# Design review: a minibinder for deoxycytidine triphosphate deaminase

The target was deoxycytidine triphosphate deaminase.

Target sequence: MAVLGREAILQAIEEGSITVTPFNPERLGPASLDLTLAASFRVFRKVHAVIAVGEHTDYRELTEKIEVPQGQHILIMPGETVLGITQERLRLGPGLCGWLEGRSRFARLGLMVHISAPFMGPGIDSQQVLEMSNFGPAPLAVHPGTAICQFVFQQLQGSESYTGRFAGQTEDSF

Starting binder sequence: MLVNQVIYGPYDSETSEEEIERIYELAKEDLERKLKILEKYKEKGYKIRGEMERKDDGVVIRIFLEKEEN

Predicted complex (target, then binder):
Amino acid sequence: MAVLGREAILQAIEEGSITVTPFNPERLGPASLDLTLAASFRVFRKVHAVIAVGEHTDYRELTEKIEVPQGQHILIMPGETVLGITQERLRLGPGLCGWLEGRSRFARLGLMVHISAPFMGPGIDSQQVLEMSNFGPAPLAVHPGTAICQFVFQQLQGSESYTGRFAGQTEDSF
Amino acid sequence: MLVNQVIYGPYDSETSEEEIERIYELAKEDLERKLKILEKYKEKGYKIRGEMERKDDGVVIRIFLEKEEN
């Protein structure tokens, strides 16, 4: 029950247990697939009231969607978080899970691409929402199209299949 | 080009004018802080502009980078 290497990822794509749309094989590394940033972002509303963290709290009520045209960028100021989304839609079959992870060259600038929820269960079928936080000291310019994160695929071991929620999140719906 | 946006709110028609003014001052303070941080973009030939807009449901701050014409 191992992390999938390049050839195993390619095999899984060929067999249909991994679907990546679009798929660019040049973004496939030895043990991960780089994912690229789409042009839609959500910026936070800064509230003065306490937000109760509950099962029904909806992040979309706390944010507003903006578009960043191709060839332009968004600045993430120190201490800010914006939500982004990948261009790629990932689907995982019942025998696979995965992890959305940063890339060290960006992480060393103080940029996070998830806060604490990198795990993707079997049966996911969505574009990946990113929690892009700047924990560094300088403003960070982030461009749509950047290979902003990487995805690691892992085999599941066990007798039960996961029936994770199939949200179908896309750039339009997030 | 728009490079940064933050919205302070939400508020509505029942929110007092005093509370909205407090929200506006928080947004203004944040914008001023950001513009100071971004001053070094002038060395790269950019003009930096901030905007504030009081809307029905929030105060929006925006920062634009505009490159000087050649």

Every structure and binding effect described here was computed, and none was measured.

## The binder's first strand and helix

Step 1, V3F/Y8F/G58K, was predicted to be neutral. On the binder's first strand, F3 lost valine's side-chain contacts with target H73 and L75, kept the backbone hydrogen bond to L75 and added one to H73. Binder F8 lay against target K46 as the tyrosine had. On the third strand, K58 formed a salt bridge with target E64, while binder D57 lost its bridge to target R45. These gains and losses may have cancelled, and the starting sequence remained the working design.

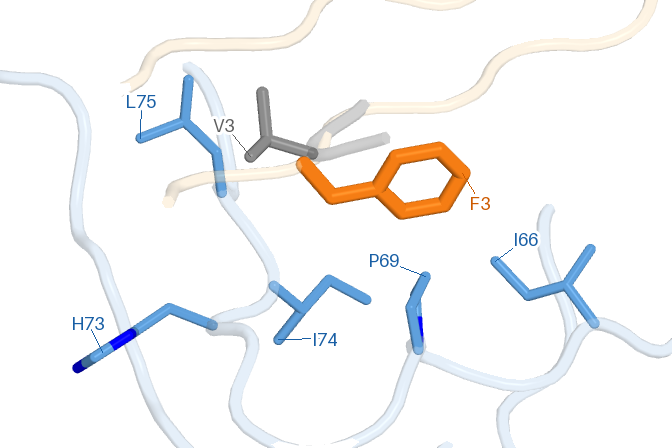
V3F near target I66, H73 and L75, with the old side chain in gray, the new one in orange and target residues in blue. Only one of the repeated predictions is pictured each time, with dashes for its possible hydrogen bonds; the text follows the consensus of the predictions, so the two can differ.

In step 2, L2Y/V3F/D30E came out ahead in the prediction and became the working design. Binder L2 had only grazed target H73, whereas the larger tyrosine spread across target H73, L75 and A141. Binder F3 repeated its backbone pairing. On the helix, E30 formed a salt bridge with target K46, presumably through glutamate's extra reach, although it stayed near the like-charged target E80. Since V3F had also appeared in the neutral first step, the other mutations were the likelier contributors, but neither was tested alone.

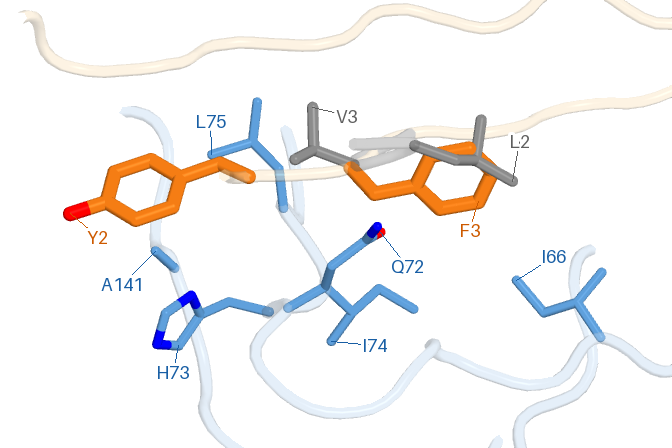
L2Y and V3F beside target H73, L75 and A141.

Step 3 introduced F3E/N4E/I7L on the first strand, and computed binding went down. No reliable bound arrangement emerged, so the new contacts were unknown. Binder N4 had hydrogen bonded to target E80 and to the backbone of target L75. A glutamate there would replace a hydrogen bond donor with a negative charge next to E80, a plausible cost that could not be separated from the other mutations. None was kept.

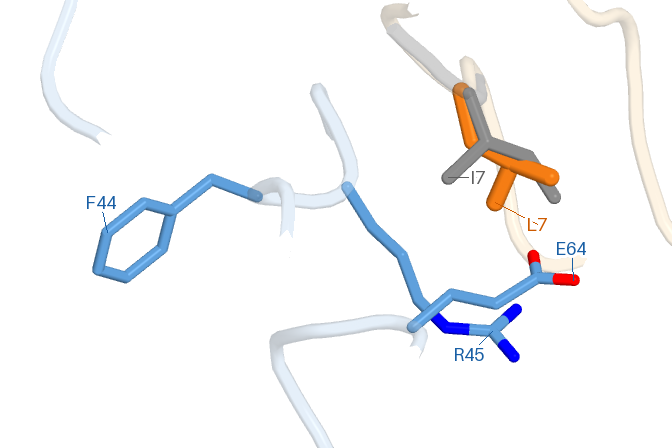
I7L with target F44, R45 and E64.

L26F/K34F/L65F, in step 4, was predicted to weaken binding greatly and was discarded. This variant also could not be placed with confidence. In the working design, helix residue L26 touched target H48, third-strand L65 touched target L75, and helix residue K34 lay along target M77 while pairing with target E80. Phenylalanine could not preserve that charge pair, and the added rings may also have crowded the binder's own fold.

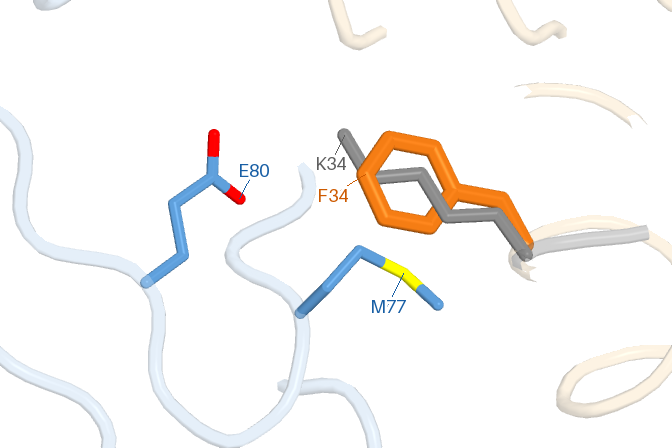
K34F next to target M77 and E80.

## Around target K46, E64 and I66

Step 5, Y8E/L26Y, left computed binding about where it was. Binder E8 kept the contact with target K46 and hydrogen bonded to target H48, while Y26 rested on that histidine as leucine had. Binder F3 and I7 also picked up target I66 and V43, respectively. The extra contacts brought no evident advantage and the pair was not adopted, though it showed that position 26 could accommodate a ring.

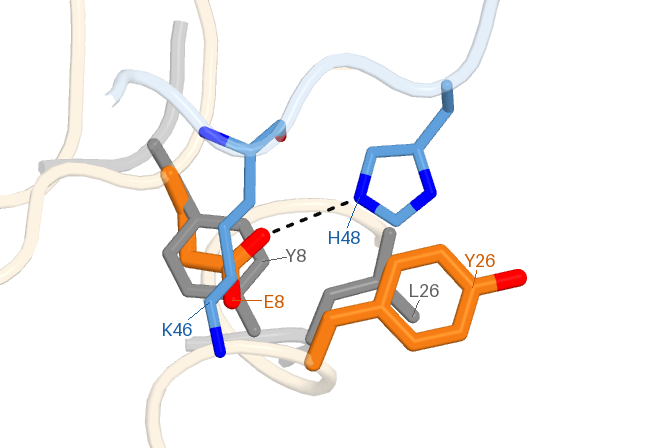
Y8E and L26Y alongside target K46 and H48.

For I7L/P10E in step 6, the calculation showed no real preference, so the working design stood. Like isoleucine, binder L7 touched target R45 and E64 and made a backbone hydrogen bond to target K46. In the following loop, E10 took over proline's contact with target R45 without forming a salt bridge, despite their opposite charges. Tolerance of I7L here suggested that the glutamates had been the greater problem in step 3.

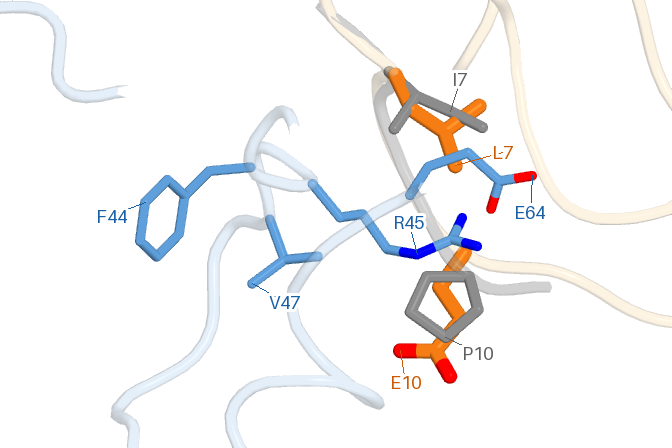
I7L and P10E near target R45, V47 and E64.

Step 7 combined Q5R/G58K, which was predicted to strengthen binding and was carried forward. First-strand Q5 had scarcely reached target V43 and I66. Arginine settled against I66, probably using the hydrocarbon part of its long side chain. Binder K58 paired with target E64 where glycine had made no lasting contact, and binder F3 gained target I66, V68 and P69. The same salt bridge had appeared in step 1 without a net gain, so it could not take sole credit.

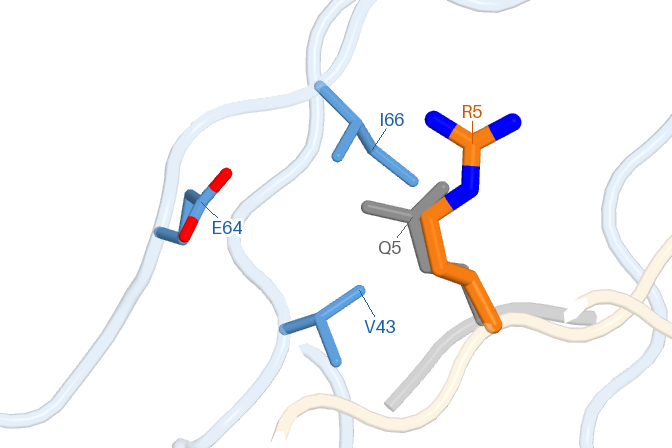
Q5R facing target V43, E64 and I66.

In step 8, R5I/V6A/E68L was favored by the calculation and became the working design. Binder I5 kept the contact with target I66, the smaller A6 largely withdrew from target K46, and binder loop position 68 had no steady target contact before or after. Binder K58 added packing against target E64, while F3 lost the contacts it had just gained. Isoleucine suits both a strand and a nonpolar neighbor, which may have helped, but the contacts did not clearly explain the gain.

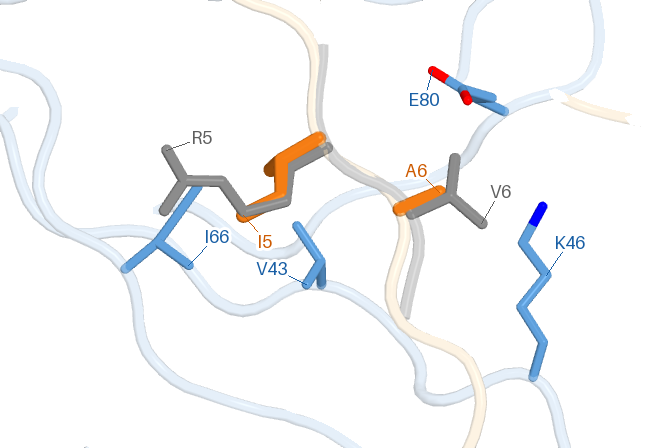
R5I and V6A among target V43, K46, I66 and E80.

## The helix against target M77 and E80

Step 9, L26I/K34M, came out far behind in the prediction and was dropped. Binder I26 still touched target H48, and M34 still touched target M77. However, the salt bridge from position 34 to target E80 was gone, as was the one between binder E30 and target K46. Methionine resembles lysine's long stem without its charged tip, so the lost charge pairs were the likeliest cause, although an effect of L26I could not be excluded.

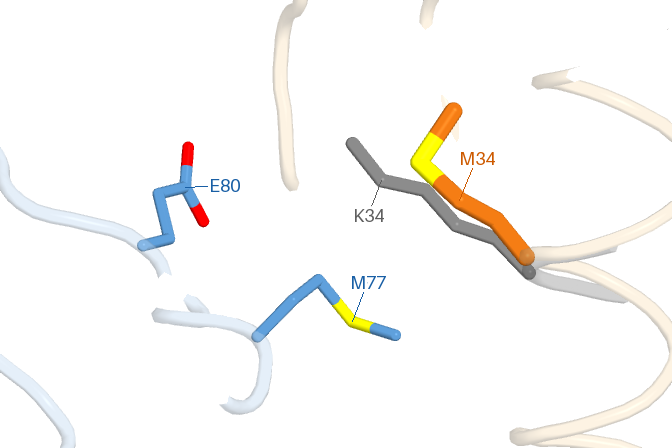
K34M beside target M77 and E80.

I5V/L38F followed in step 10 and was predicted to be deleterious, leaving the working design unchanged. Binder V5 stayed against target I66, and on the helix F38 met the same target residues as leucine had: L75, M77 and P139. With the partners unchanged, the contacts offered no explanation. Valine may have covered its partner less well, or the rigid ring may have fitted the patch poorly.

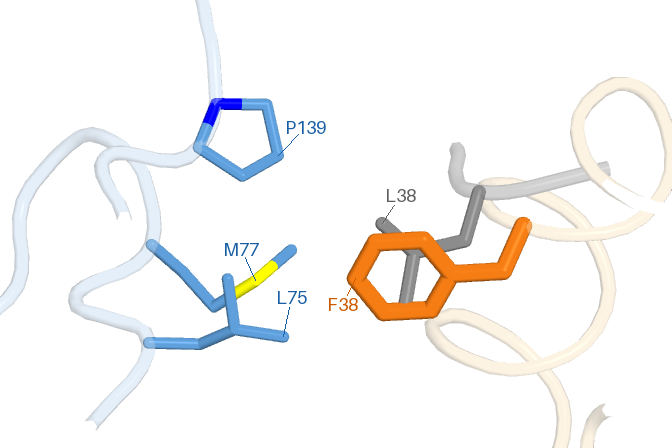
L38F against target L75, M77 and P139.

With Y8W/E30Y in step 11, computed binding went down sharply, and neither mutation was retained. Binder W8 kept its contact with target K46. Y30 leaned on that lysine and hydrogen bonded to target E80, but could not replace glutamate's salt bridge. Binder K34 also lost its bridge to target E80, and binder L38 and K58 lost packing against target L75 and E64, respectively. As in step 9, both helix charge pairs disappeared together, suggesting that they supported each other.

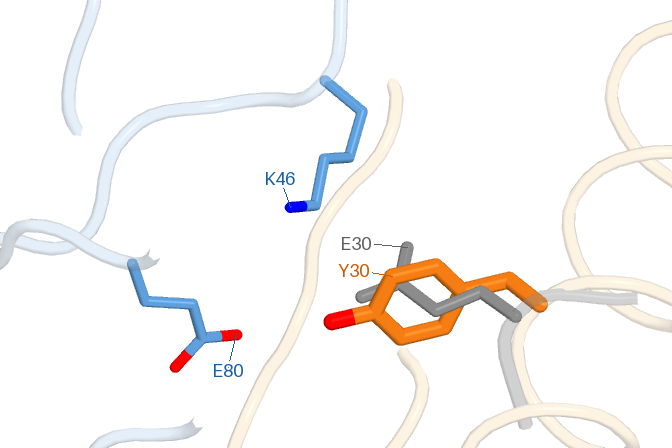
E30Y with target K46 and E80.

Step 12, M1F/L38K/L65A, was strongly disfavored by the calculation and was set aside. The variant yielded no dependable complex. Previously, binder M1 had touched target Q72 and paired with the backbone of target H73, L38 had occupied the nonpolar patch of target L75, M77 and P139, and L65 had brushed target L75. Burying lysine in that patch would probably be costly, and alanine at 65 may have left a gap within the binder, but no mutation was isolated.

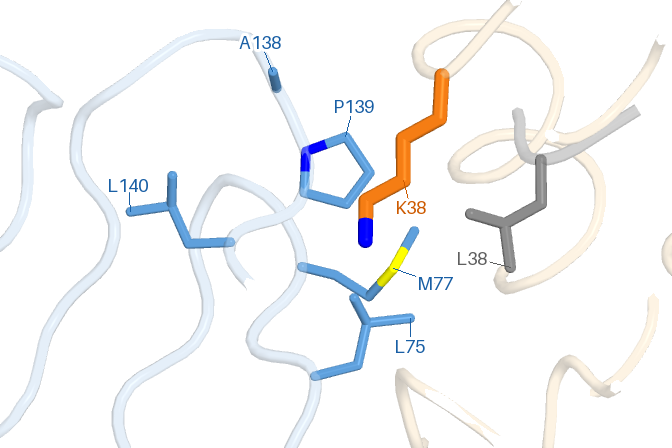
L38K laid onto the earlier design's pose, near target L75, M77 and P139.

## The surface around target H73, L75 and P139

In step 13, F3G/L65M was predicted to weaken binding and was not kept. Binder G3 preserved the backbone hydrogen bonds to target H73 and L75, and M65 remained as marginal a neighbor of target L75 as leucine had been. The contacts therefore did not account for the loss. One possibility was that flexible glycine made the strand less inclined to hold its pairing shape.

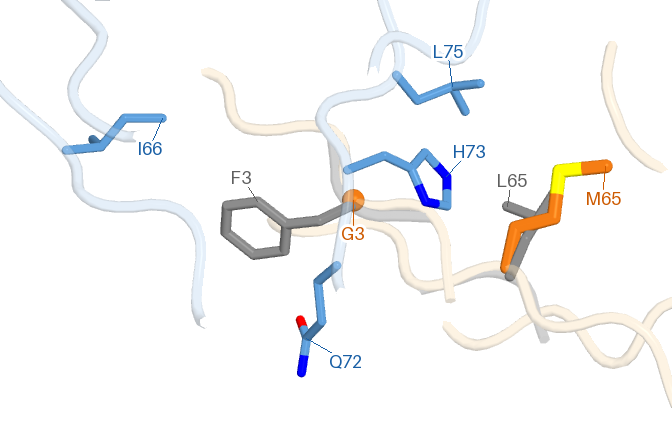
F3G and L65M near target I66, Q72, H73 and L75.

Y2F/Y41V, in step 14, came out level in the prediction, and the working design stayed as it was. Binder F2 covered target H73, L75 and A141 just as tyrosine had, suggesting that the ring mattered more than its hydroxyl. On the helix, V41 gave up most of tyrosine's contact with target P139 at no apparent cost.

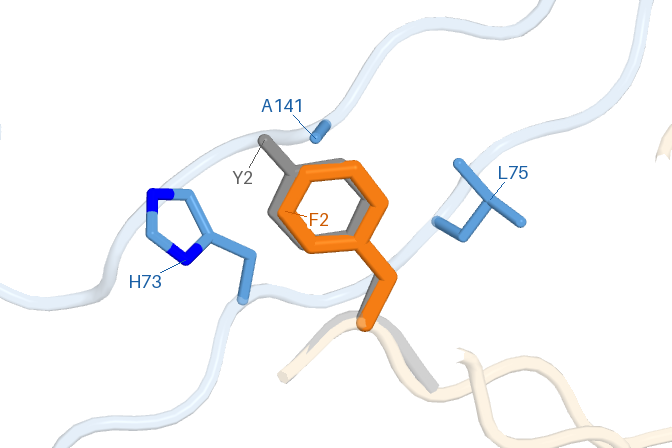
Y2F beside target H73, L75 and A141.

Step 15 made the helix mutations I37F/E39D, which were predicted to be beneficial and entered the working design. Binder I37 had touched only target M77, whereas phenylalanine extended over target M77, P78 and P139. Aromatic faces tend to sit well against proline rings and methionine. Binder L38 meanwhile lost contact with target L75 and P139. Position 39 had no steady target contact in either form, making I37F the more plausible source of the gain, though it was not tested alone.

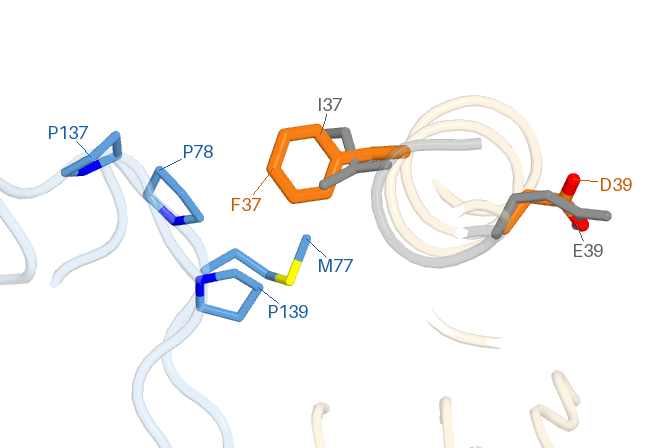
I37F and E39D with target M77, P78, P137 and P139.

Step 16, Y2S/I7V/K34M, was predicted to be highly deleterious and was rejected. Binder S2 retained target L75 but lost H73 and A141. V7 kept its backbone bond to target K46 and its contact with target E64, exchanging target V43 for R45. Binder M34 held neither target M77 nor E80, and binder E30 again lost its bridge to target K46. New contacts from binder F3, G9 and Y11 did not compensate. Both the missing ring and the broken charge pairs probably contributed.

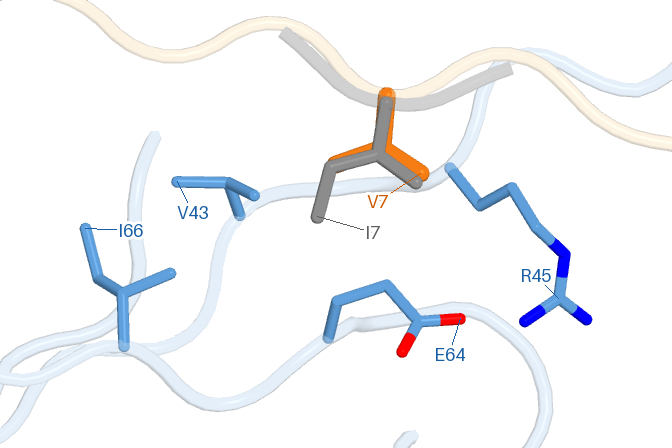
I7V among target V43, R45, E64 and I66.

In step 17, F3L/Y8E came out far behind in the prediction and was not adopted. Its placement on the target was too uncertain to interpret. Binder F3 had paired through its backbone with target H73 and L75, and Y8 had rested on target K46. Y8E had been tolerated in step 5, which cast suspicion on F3L, but that earlier variant included L26Y and had a different background.

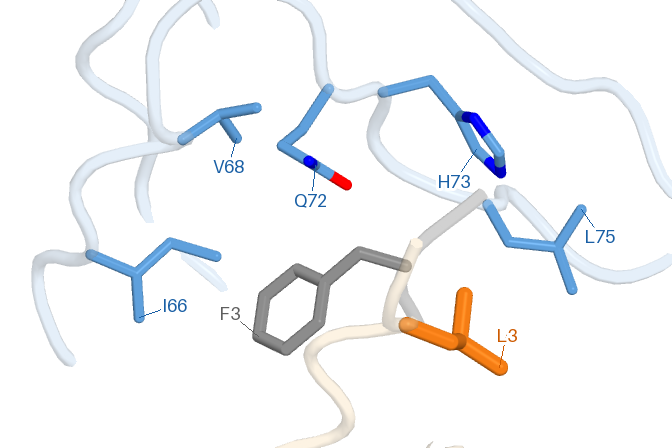
F3L near target I66, V68, H73 and L75.

F3Y/L38H, in step 18, was predicted to weaken binding greatly, and the working design was retained. Again no trustworthy bound structure emerged. Tyrosine added a hydroxyl to a binder ring that had intermittently touched nonpolar target I66, V68 and P69, while histidine put a polar ring where binder L38 had met target M77. Added polarity at either site could have been responsible.

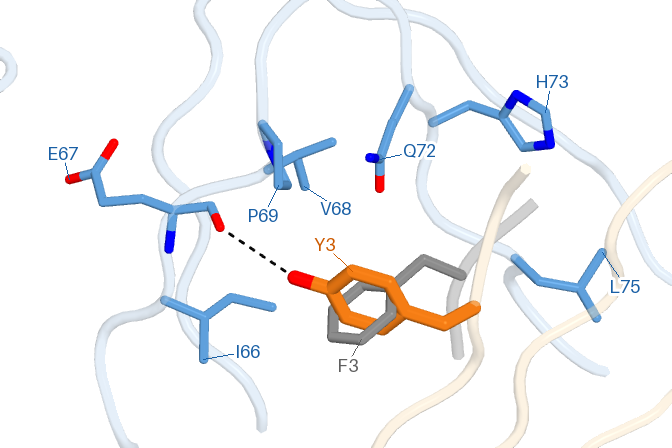
F3Y near target I66, V68, P69 and H73.

## What this target wants from a binder

The best design overall came from step 15 and finished far ahead of the start in the prediction. Relative to the starting sequence, it carried L2Y/V3F/Q5I/V6A/D30E/I37F/E39D/G58K/E68L.

Final binder sequence: MYFNIAIYGPYDSETSEEEIERIYELAKEELERKLKFLDKYKEKGYKIRGEMERKDDKVVIRIFLEKLEN

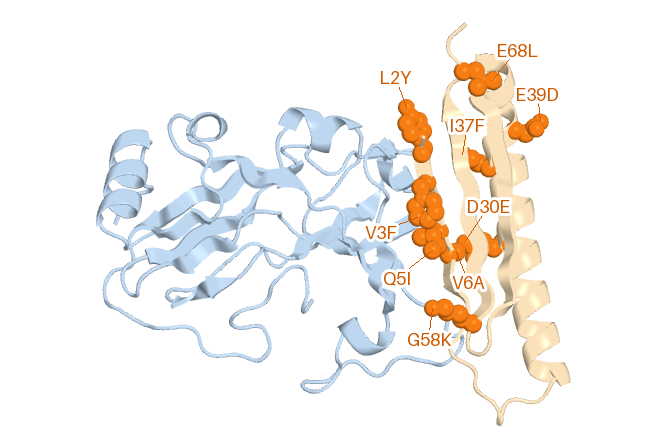
The whole final complex, with the target in pale blue, the binder in pale orange and side chains that differ from the start as orange spheres.

The predictions favored an extended binder segment whose backbone paired with target H73 and L75 through positions 1 and 3, and with target K46 through position 7. Along it, they favored an aromatic ring at 2 over target H73, L75 and A141, phenylalanine at 3, asparagine at 4 bonding to target L75 and E80, and isoleucine at 5 against target I66. Every variant that replaced binder F3 fell behind, although each carried other mutations too.

On the helix, the calculation favored glutamate at 30 and lysine at 34, opposite target K46 and E80. All variants that replaced either suffered a large predicted loss, again in combination with other changes. Further along, it favored phenylalanine at 37 over target M77, P78 and P139, with leucine beside it at 38. Lysine at binder position 58 complemented target E64, though its separate value remained uncertain.

Binder positions 7, 8, 10, 26 and 41 each tolerated a substitution in at least one background. The predictions argued against trading the helix salt bridges for uncharged bulk, shrinking the ring at 2, putting glycine at 3 or acids at 3 and 4, and placing a charged, polar or bulkier side chain at 38.